# A three-helix minibinder against a bacterial toxin

The target was a bacterial toxin, possibly a single domain of it: MRFNWNNEKNEKLKKTRGISFEDIVIAAENGNILDILENKSKEYKNQVILAVKFKNYIYAVPTVITENEFFLKTIFPSRKLTAKYLN

The starting design was a 77-residue minibinder: QSLEEELESLNEDVRYMRNDLRDDLRDYVRKNGASLEEAEAFVARHGEDNPYGPELAWLAKVSKDAEELEARLRLAQ

Modelled complex:
Amino acid sequence: MRFNWNNEKNEKLKKTRGISFEDIVIAAENGNILDILENKSKEYKNQVILAVKFKNYIYAVPTVITENEFFLKTIFPSRKLTAKYLN
Amino acid sequence: QSLEEELESLNEDVRYMRNDLRDDLRDYVRKNGASLEEAEAFVARHGEDNPYGPELAWLAKVSKDAEELEARLRLAQ
């Protein structure tokens, strides 16, 4: 399974939010994608949410899945997912 | 990428974060017997001291970035 993303988005995340899609790849390699959740929104029918542990918190990563690729859309912190998966 | 695509990406981020935050508030409020409207009012009254302060700060920053980009697009048109 391959990870991909928009490079300009990744640079913006790095500069403005202190986290990058490379951090998600490292988390995956370390077994820190804790769940893959259905996106319930009608606007995002073909997307899932990765629940990713990073720096003792859970980040939500909306992702488009194709046969061979996870296309990572963005990264944001989630108190809900942190409570669910890290207590 | 074009500025329009970047703006769409930021607006999409805002929608994801708002949806996530609303689910948290609904679940929290349901356990305490309050309505969703009451929970939203609670968060608004408590600002930085509420349990969702860090997530609200993140949402505010992304919303500001989207507003700034939208203004740039209007000047370019």

All structures and binding outcomes here were computed, and none was measured. Target residues are always labelled as such; all others belong to the binder.

The design sat on the target through helices 1 and 3. On helix 1, Tyr16 lay against target Tyr44, Pro62, Thr74 and Phe76, while Met17 and Asp20 also met target Phe76. Glu6, Glu12, Asp13 and Asp20 formed salt bridges with the target's basic side chains. On helix 3, Glu55 reached target Tyr57, Pro77 and Arg79, and Trp58 rested against target Arg17, Tyr59, Phe76 and Pro77.

## Helices 2 and 3

The predicted effect of His46→Glu on binding was favorable. Neither side chain at this helix 2 position made a lasting contact with the target. Nearby, Pro54 settled against target Tyr57, while Glu55 lost its hydrogen bond to that residue. Added negative charge may have suited the basic target surface, though no direct contact showed this. The replacement was carried forward.

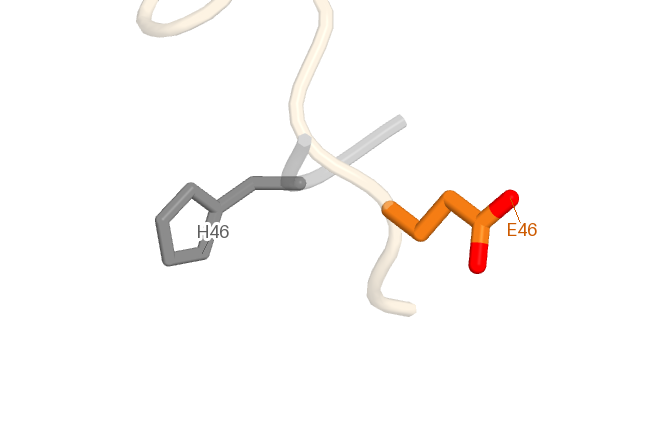
His46→Glu, with the old binder laid onto the new pose and no target residue near enough to draw; close-ups show old side chains in gray, new ones in orange and target residues in blue. Each close-up shows one of several predicted models, with close polar atoms joined by dashes; the text counts only contacts that most of the models share.

Following Glu55→Phe + Val62→Asp, predicted binding was greatly reduced. Glu55 had lain against target Pro77 and hydrogen-bonded to the backbone of target Arg79, while Val62 had grazed target Arg17. The mutant could not be placed reliably on the target, leaving the fault unassigned between these helix 3 replacements. Both were dropped.

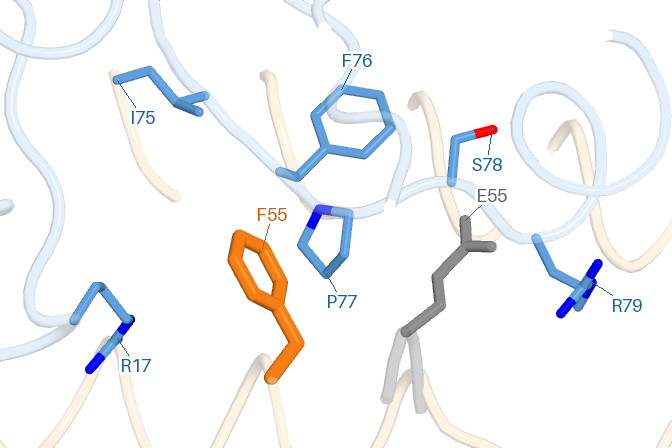
Glu55→Phe laid onto the earlier design's pose, with target Arg17, Phe76, Pro77 and Arg79.

Ala44→Glu was best thought of as neutral for predicted binding. This helix 2 position stayed clear of the target with either side chain, so the new charge had no steady partner there. It was not retained.

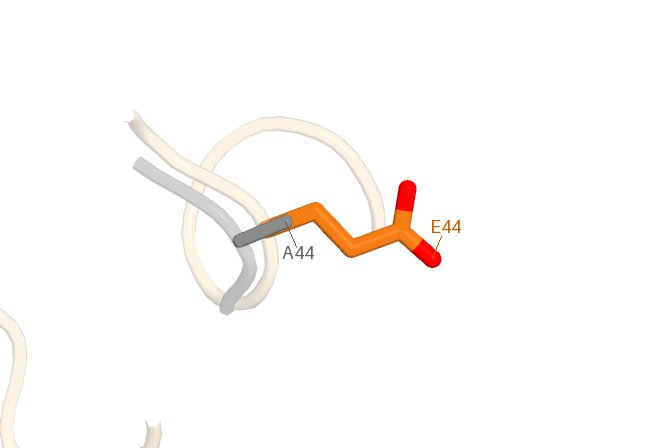
Ala44→Glu, with no target residue near enough to draw.

With Glu55→Met, the modelled association seemed to hold. Methionine gave up the hydrogen bond to the backbone of target Arg79 and only brushed that residue and target Pro77. The bond therefore appeared dispensable, but the best design so far kept Glu55.

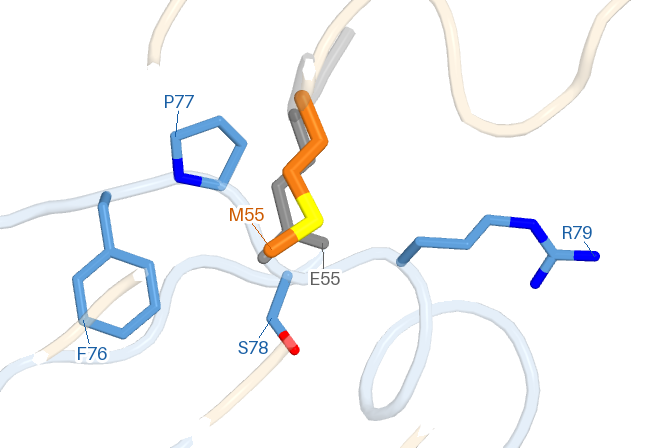
Glu55→Met beside target Phe76, Pro77, Ser78 and Arg79.

## Helix 1 and the surface around target Tyr44

The Glu12→Gln mutant had a predicted affinity similar to that of the best design so far. Glutamine still lay against target Tyr44, without the glutamate's hydrogen bond to it. Neither that bond nor the charge seemed essential here. Glu12 stayed.

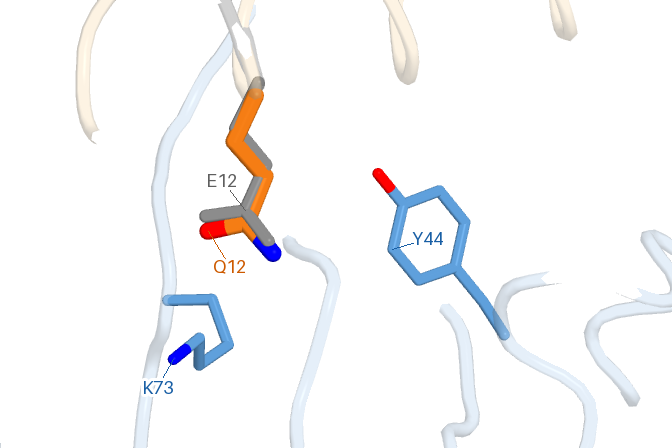
Glu12→Gln beside target Tyr44 and Lys73.

The computed effect of Tyr16→Ser on binding was strongly detrimental. Tyrosine had spanned target Tyr44, Gln47, Pro62, Thr74 and Phe76, hydrogen-bonding to the glutamine. Serine reached only target Phe76, and the binder shifted, losing contacts at Glu12, Pro51 and Pro54. So short a side chain probably left the site unfilled. The mutant was discarded.

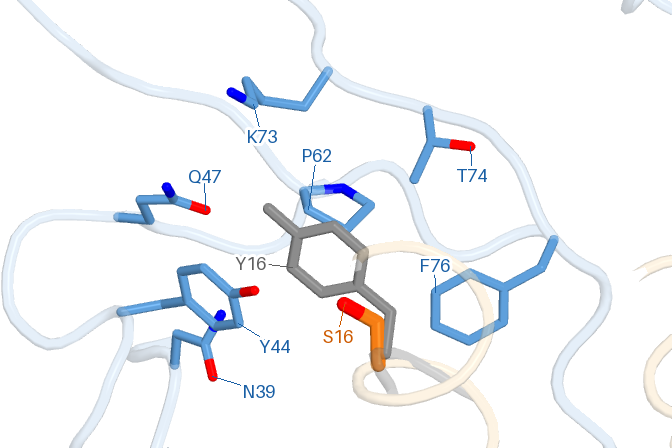
Tyr16→Ser among target Tyr44, Gln47, Pro62, Thr74 and Phe76.

Following Glu6→Leu + Tyr16→Phe + Asp20→Asn, predicted binding was reduced. Leu6 traded a salt bridge with target Lys12 for contact with target Lys9. Phe16 kept target Tyr44 and Phe76 but could not hydrogen-bond to target Gln47. Asn20 lost the hydrogen bond to target Ser78 and the salt bridge to target Lys80. All three removed polar contacts, so none could be singled out, and none was kept.

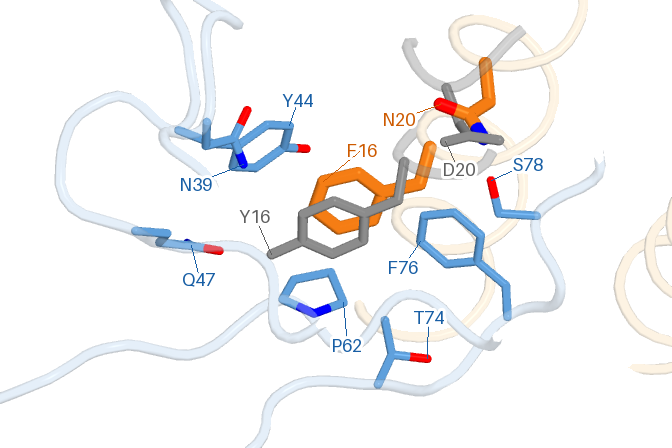
Tyr16→Phe and Asp20→Asn, with target Tyr44, Gln47, Phe76 and Ser78.

Gln1→Lys + Met17→Phe + Glu55→Phe amounted to a large downgrade in predicted binding. Lys1 and Phe17 kept their predecessors' contacts with target Glu8 and Phe76, respectively. Phe55 lost the backbone hydrogen bond but spread across target Tyr57, Pro77, Ser78 and Arg79. Meanwhile Pro51 and Pro54 lost their contacts, and Asp24 gained a salt bridge as Asp20 lost one. The added bulk may have disturbed the fit, though no replacement was isolated. All were set aside.

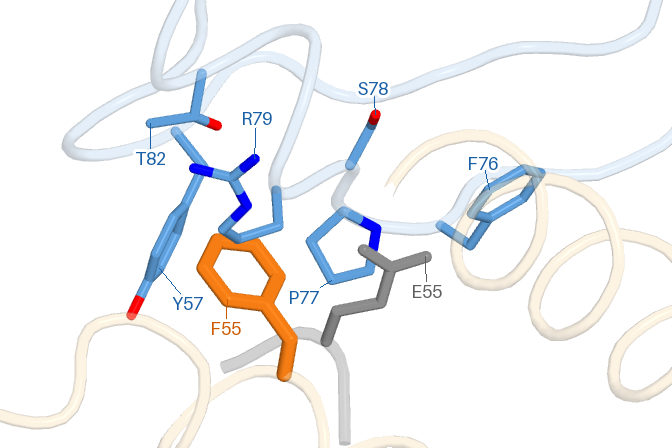
Glu55→Phe beside target Tyr57, Pro77, Ser78 and Arg79.

With Tyr16→Ile, the modelled association seemed to deteriorate sharply. Like serine, isoleucine touched only target Phe76, and Asp20 lost its bonds to target Ser78 and Lys80. Hydrophobicity alone apparently could not replace the reach of a flat ring with a polar tip. Tyr16 remained.

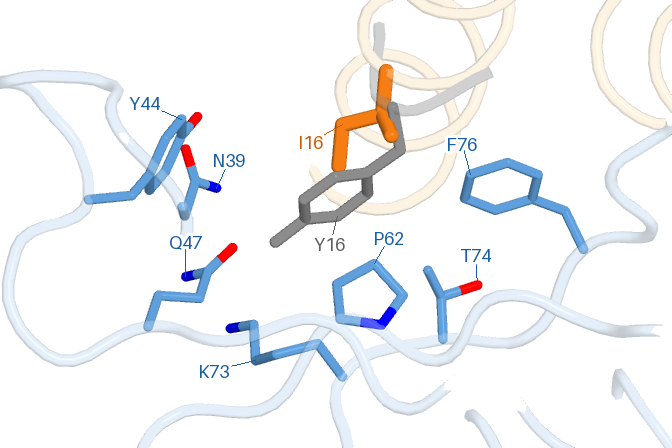
Tyr16→Ile among target Tyr44, Gln47, Pro62, Thr74 and Phe76.

## Around target Phe76 and Pro77

The Phe42→Trp + Ala44→Glu + Glu55→Met mutant had higher predicted affinity than the best design so far. Positions 42 and 44 made no steady target contact before or after, and Met55 again only skimmed target Pro77 and Arg79. The latter two replacements had each been neutral alone, which suggested Trp42 or a combined effect, but the contacts did not explain the gain. All three were carried forward.

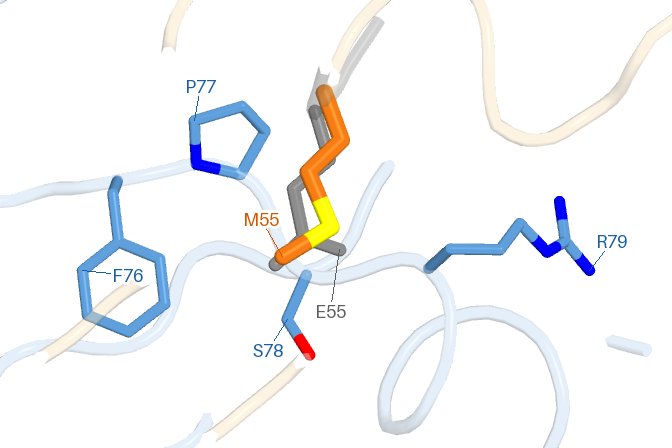
Glu55→Met beside target Phe76, Pro77, Ser78 and Arg79.

The predicted effect of Met17→Arg + Trp58→Glu was severely detrimental. Met17 had rested on target Phe76, and Trp58 had covered target Arg17, Ile19, Tyr59, Phe76 and Pro77. No dependable binding pose emerged. Charges probably suited this largely nonpolar patch poorly, although their separate costs were unknown. The pair was rejected.

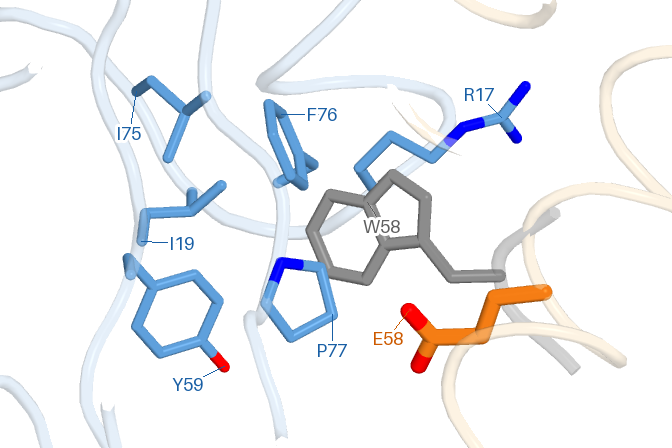
Trp58→Glu laid onto the earlier design's pose, with target Arg17, Ile19, Tyr59, Phe76 and Pro77.

Following Tyr16→Phe alone, computed binding was reduced. The ring still met target Pro62, Thr74 and Phe76, but lost contact with target Tyr44 and the hydrogen bond to target Gln47. Glu12 also lost its bond to target Tyr44. The penalty was milder than those seen earlier for serine and isoleucine, suggesting that ring and hydroxyl both contributed. Tyrosine was retained.

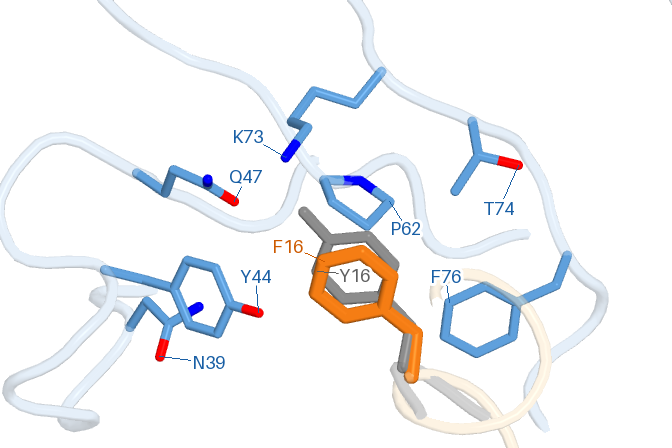
Tyr16→Phe among target Tyr44, Gln47, Pro62, Thr74 and Phe76.

Asp13→Leu + Asp20→Glu counted as a major downgrade in predicted binding. Asp13 had bonded to target Lys9 and Thr74, and Asp20 to target Ser78 and Lys80. The mutant's placement was too uncertain to read new contacts. Leucine could form neither polar bond and glutamate lengthened the second side chain, so either might have been responsible. Neither was adopted.

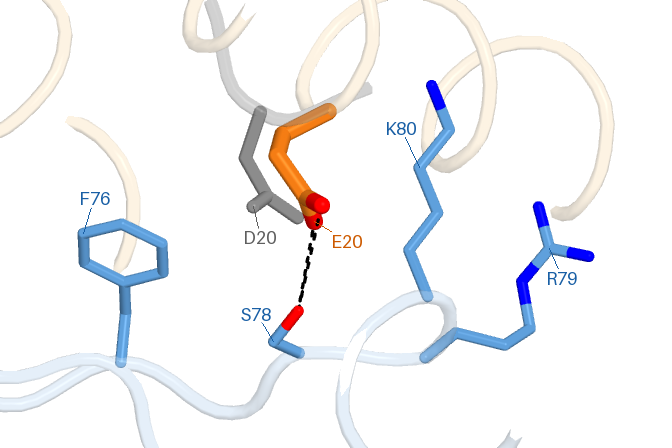
Asp20→Glu, with target Phe76, Ser78, Arg79 and Lys80.

## The rim and the target's basic side chains

With Pro54→Glu, the modelled association seemed to improve. Proline had only grazed target Pro77, and glutamate made no lasting contact, but the binder shifted. Glu12 moved its hydrogen bond from target Tyr44 to target Gln47 and met target Lys73, while Asp13 gained a salt bridge to target Arg17. Tyr16 lost target Thr74, and Asp20 lost target Lys80. The benefit was probably indirect, perhaps through a change in the backbone of helix 3. This became the best design so far.

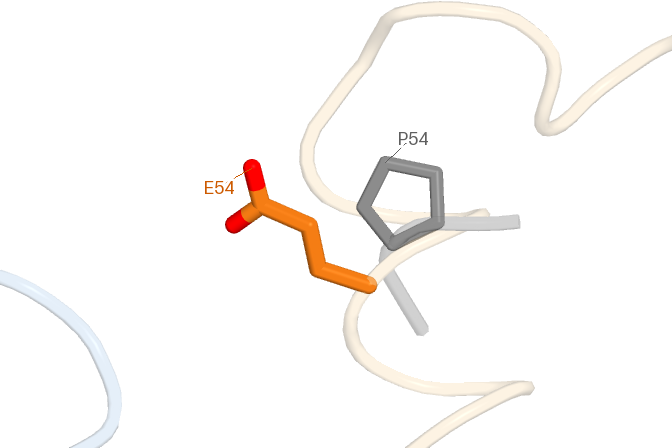
Pro54→Glu, with the old binder laid onto the new pose and no target residue near enough to draw.

The Asp27→Gly mutant had far lower predicted affinity than the best design so far. Aspartate had made only glancing contact with target Lys80, and glycine made none. Further along helix 1, Glu12 and Arg15 lost contacts while Tyr16, Asp20 and Asp24 gained some. These exchanges did not readily explain so large a penalty; glycine may have loosened the helix, besides removing a charge near a target lysine. Asp27 stayed.

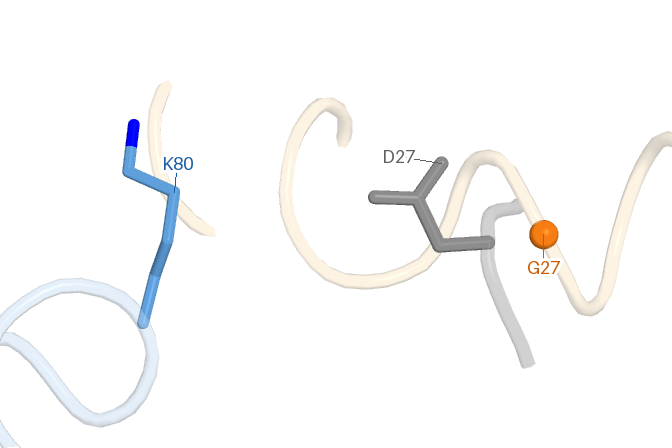
Asp27→Gly beside target Lys80.

The computed effect of Met17→Glu was strongly detrimental. Methionine had lain against target Phe76, and the mutant had no credible pose. A carboxylate was probably costly to bury against that ring, in keeping with the earlier arginine-containing mutant. The replacement was dropped.

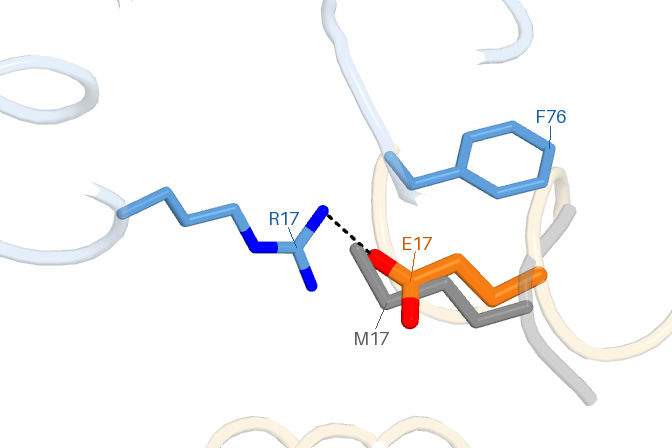
Met17→Glu, with target Arg17 and Phe76.

Following Asp13→Glu + Asp24→His, predicted binding was greatly reduced. Glu13 preserved the bonds to target Lys9, Arg17 and Thr74, whereas His24 touched target Arg79 without the former salt bridge. Elsewhere Asp20 gained contacts, but Glu12, Arg15 and Tyr16 each lost one. The missing charge or the longer side chain at position 13 could have been responsible. Both aspartates were kept.

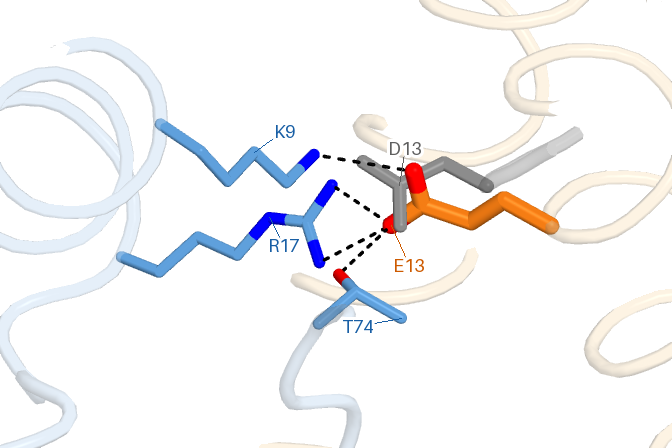
Asp13→Glu beside target Lys9, Arg17 and Thr74.

Glu6→Lys + Asp20→Glu represented a steep downgrade in predicted binding. Lys6 swapped a salt bridge with target Lys12 for one with target Glu8. Glu20 left target Phe76 to hydrogen-bond with target Ser78, and Glu12 lost target Lys73. The new bonds did not compensate, perhaps because of positive charge near the target's lysines or a poorer fit at position 20. Neither replacement was retained.

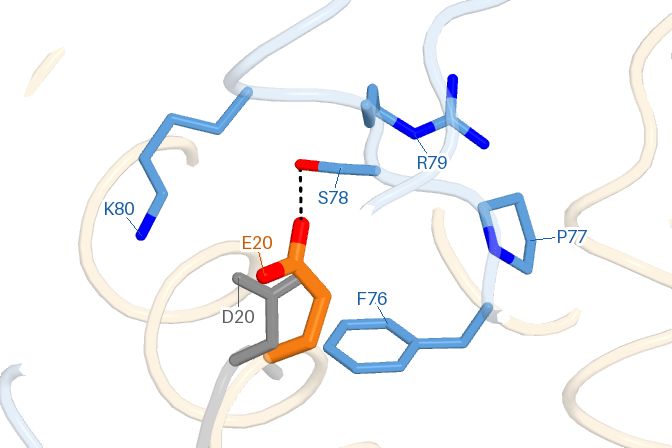
Asp20→Glu beside target Phe76, Ser78, Arg79 and Lys80.

With Gly47→Ala + Val62→Leu, the modelled association seemed to improve. Position 47 stayed off the target, while Leu62 lightly touched target Arg17, which valine had no longer been reaching. Alanine may have steadied helix 2 and leucine may have extended the packing, but their contributions were not separated. Both were carried forward.

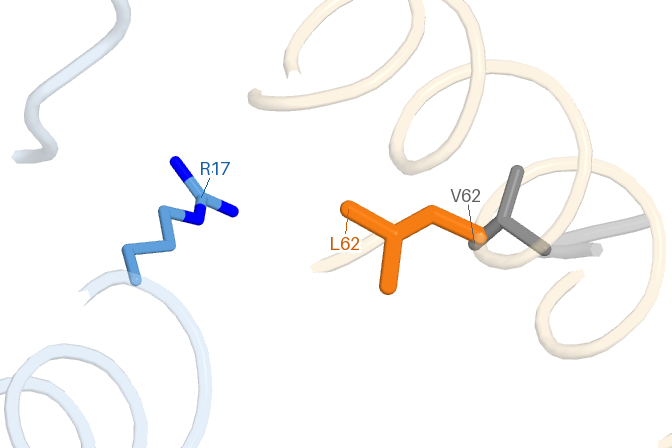
Val62→Leu beside target Arg17.

## The whole interface

That mutant was the best design overall, with a confidently modelled interface and far better predicted binding than the start: QSLEEELESLNEDVRYMRNDLRDDLRDYVRKNGASLEEAEAWVEREAEDNPYGEMLAWLAKLSKDAEELEARLRLAQ

It carried Phe42→Trp + Ala44→Glu + His46→Glu + Pro54→Glu + Glu55→Met + Gly47→Ala + Val62→Leu, leaving helix 1 unchanged. In this complex, Trp42 and Glu46 both lay against target Arg79, although neither had made steady contact when introduced.

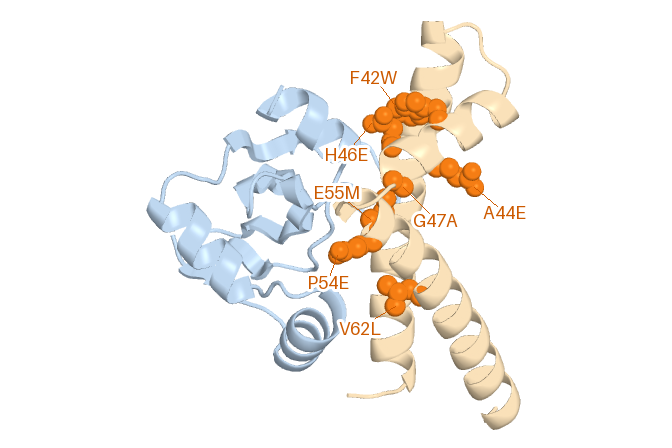
The final complex, with the target in pale blue, the binder in pale orange and side chains that differ from the start as orange spheres.

The predictions favored a nonpolar center ringed by acidic side chains. Position 16 called for tyrosine, with its ring between target Tyr44, Pro62 and Phe76 and its hydroxyl at target Gln47. Met17 suited target Phe76, and Trp58 covered target Arg17 and Pro77, though the tryptophan was never replaced alone. Position 55 accepted glutamate or methionine, and position 12 glutamate or glutamine.

Around that center, the predictions favored keeping Glu6 by target Lys12, Asp13 by target Lys9 and Arg17, Asp20 by target Ser78, and Asp24 by target Arg79, although this evidence came from combined replacements. Gains came from helices 2 and 3, at positions with little direct contact. The changes to avoid were a smaller side chain at 16, a charge at 17 and glycine at 27, and, less certainly, phenylalanine at 55, a charge at 58 and glutamate at 13 or 20.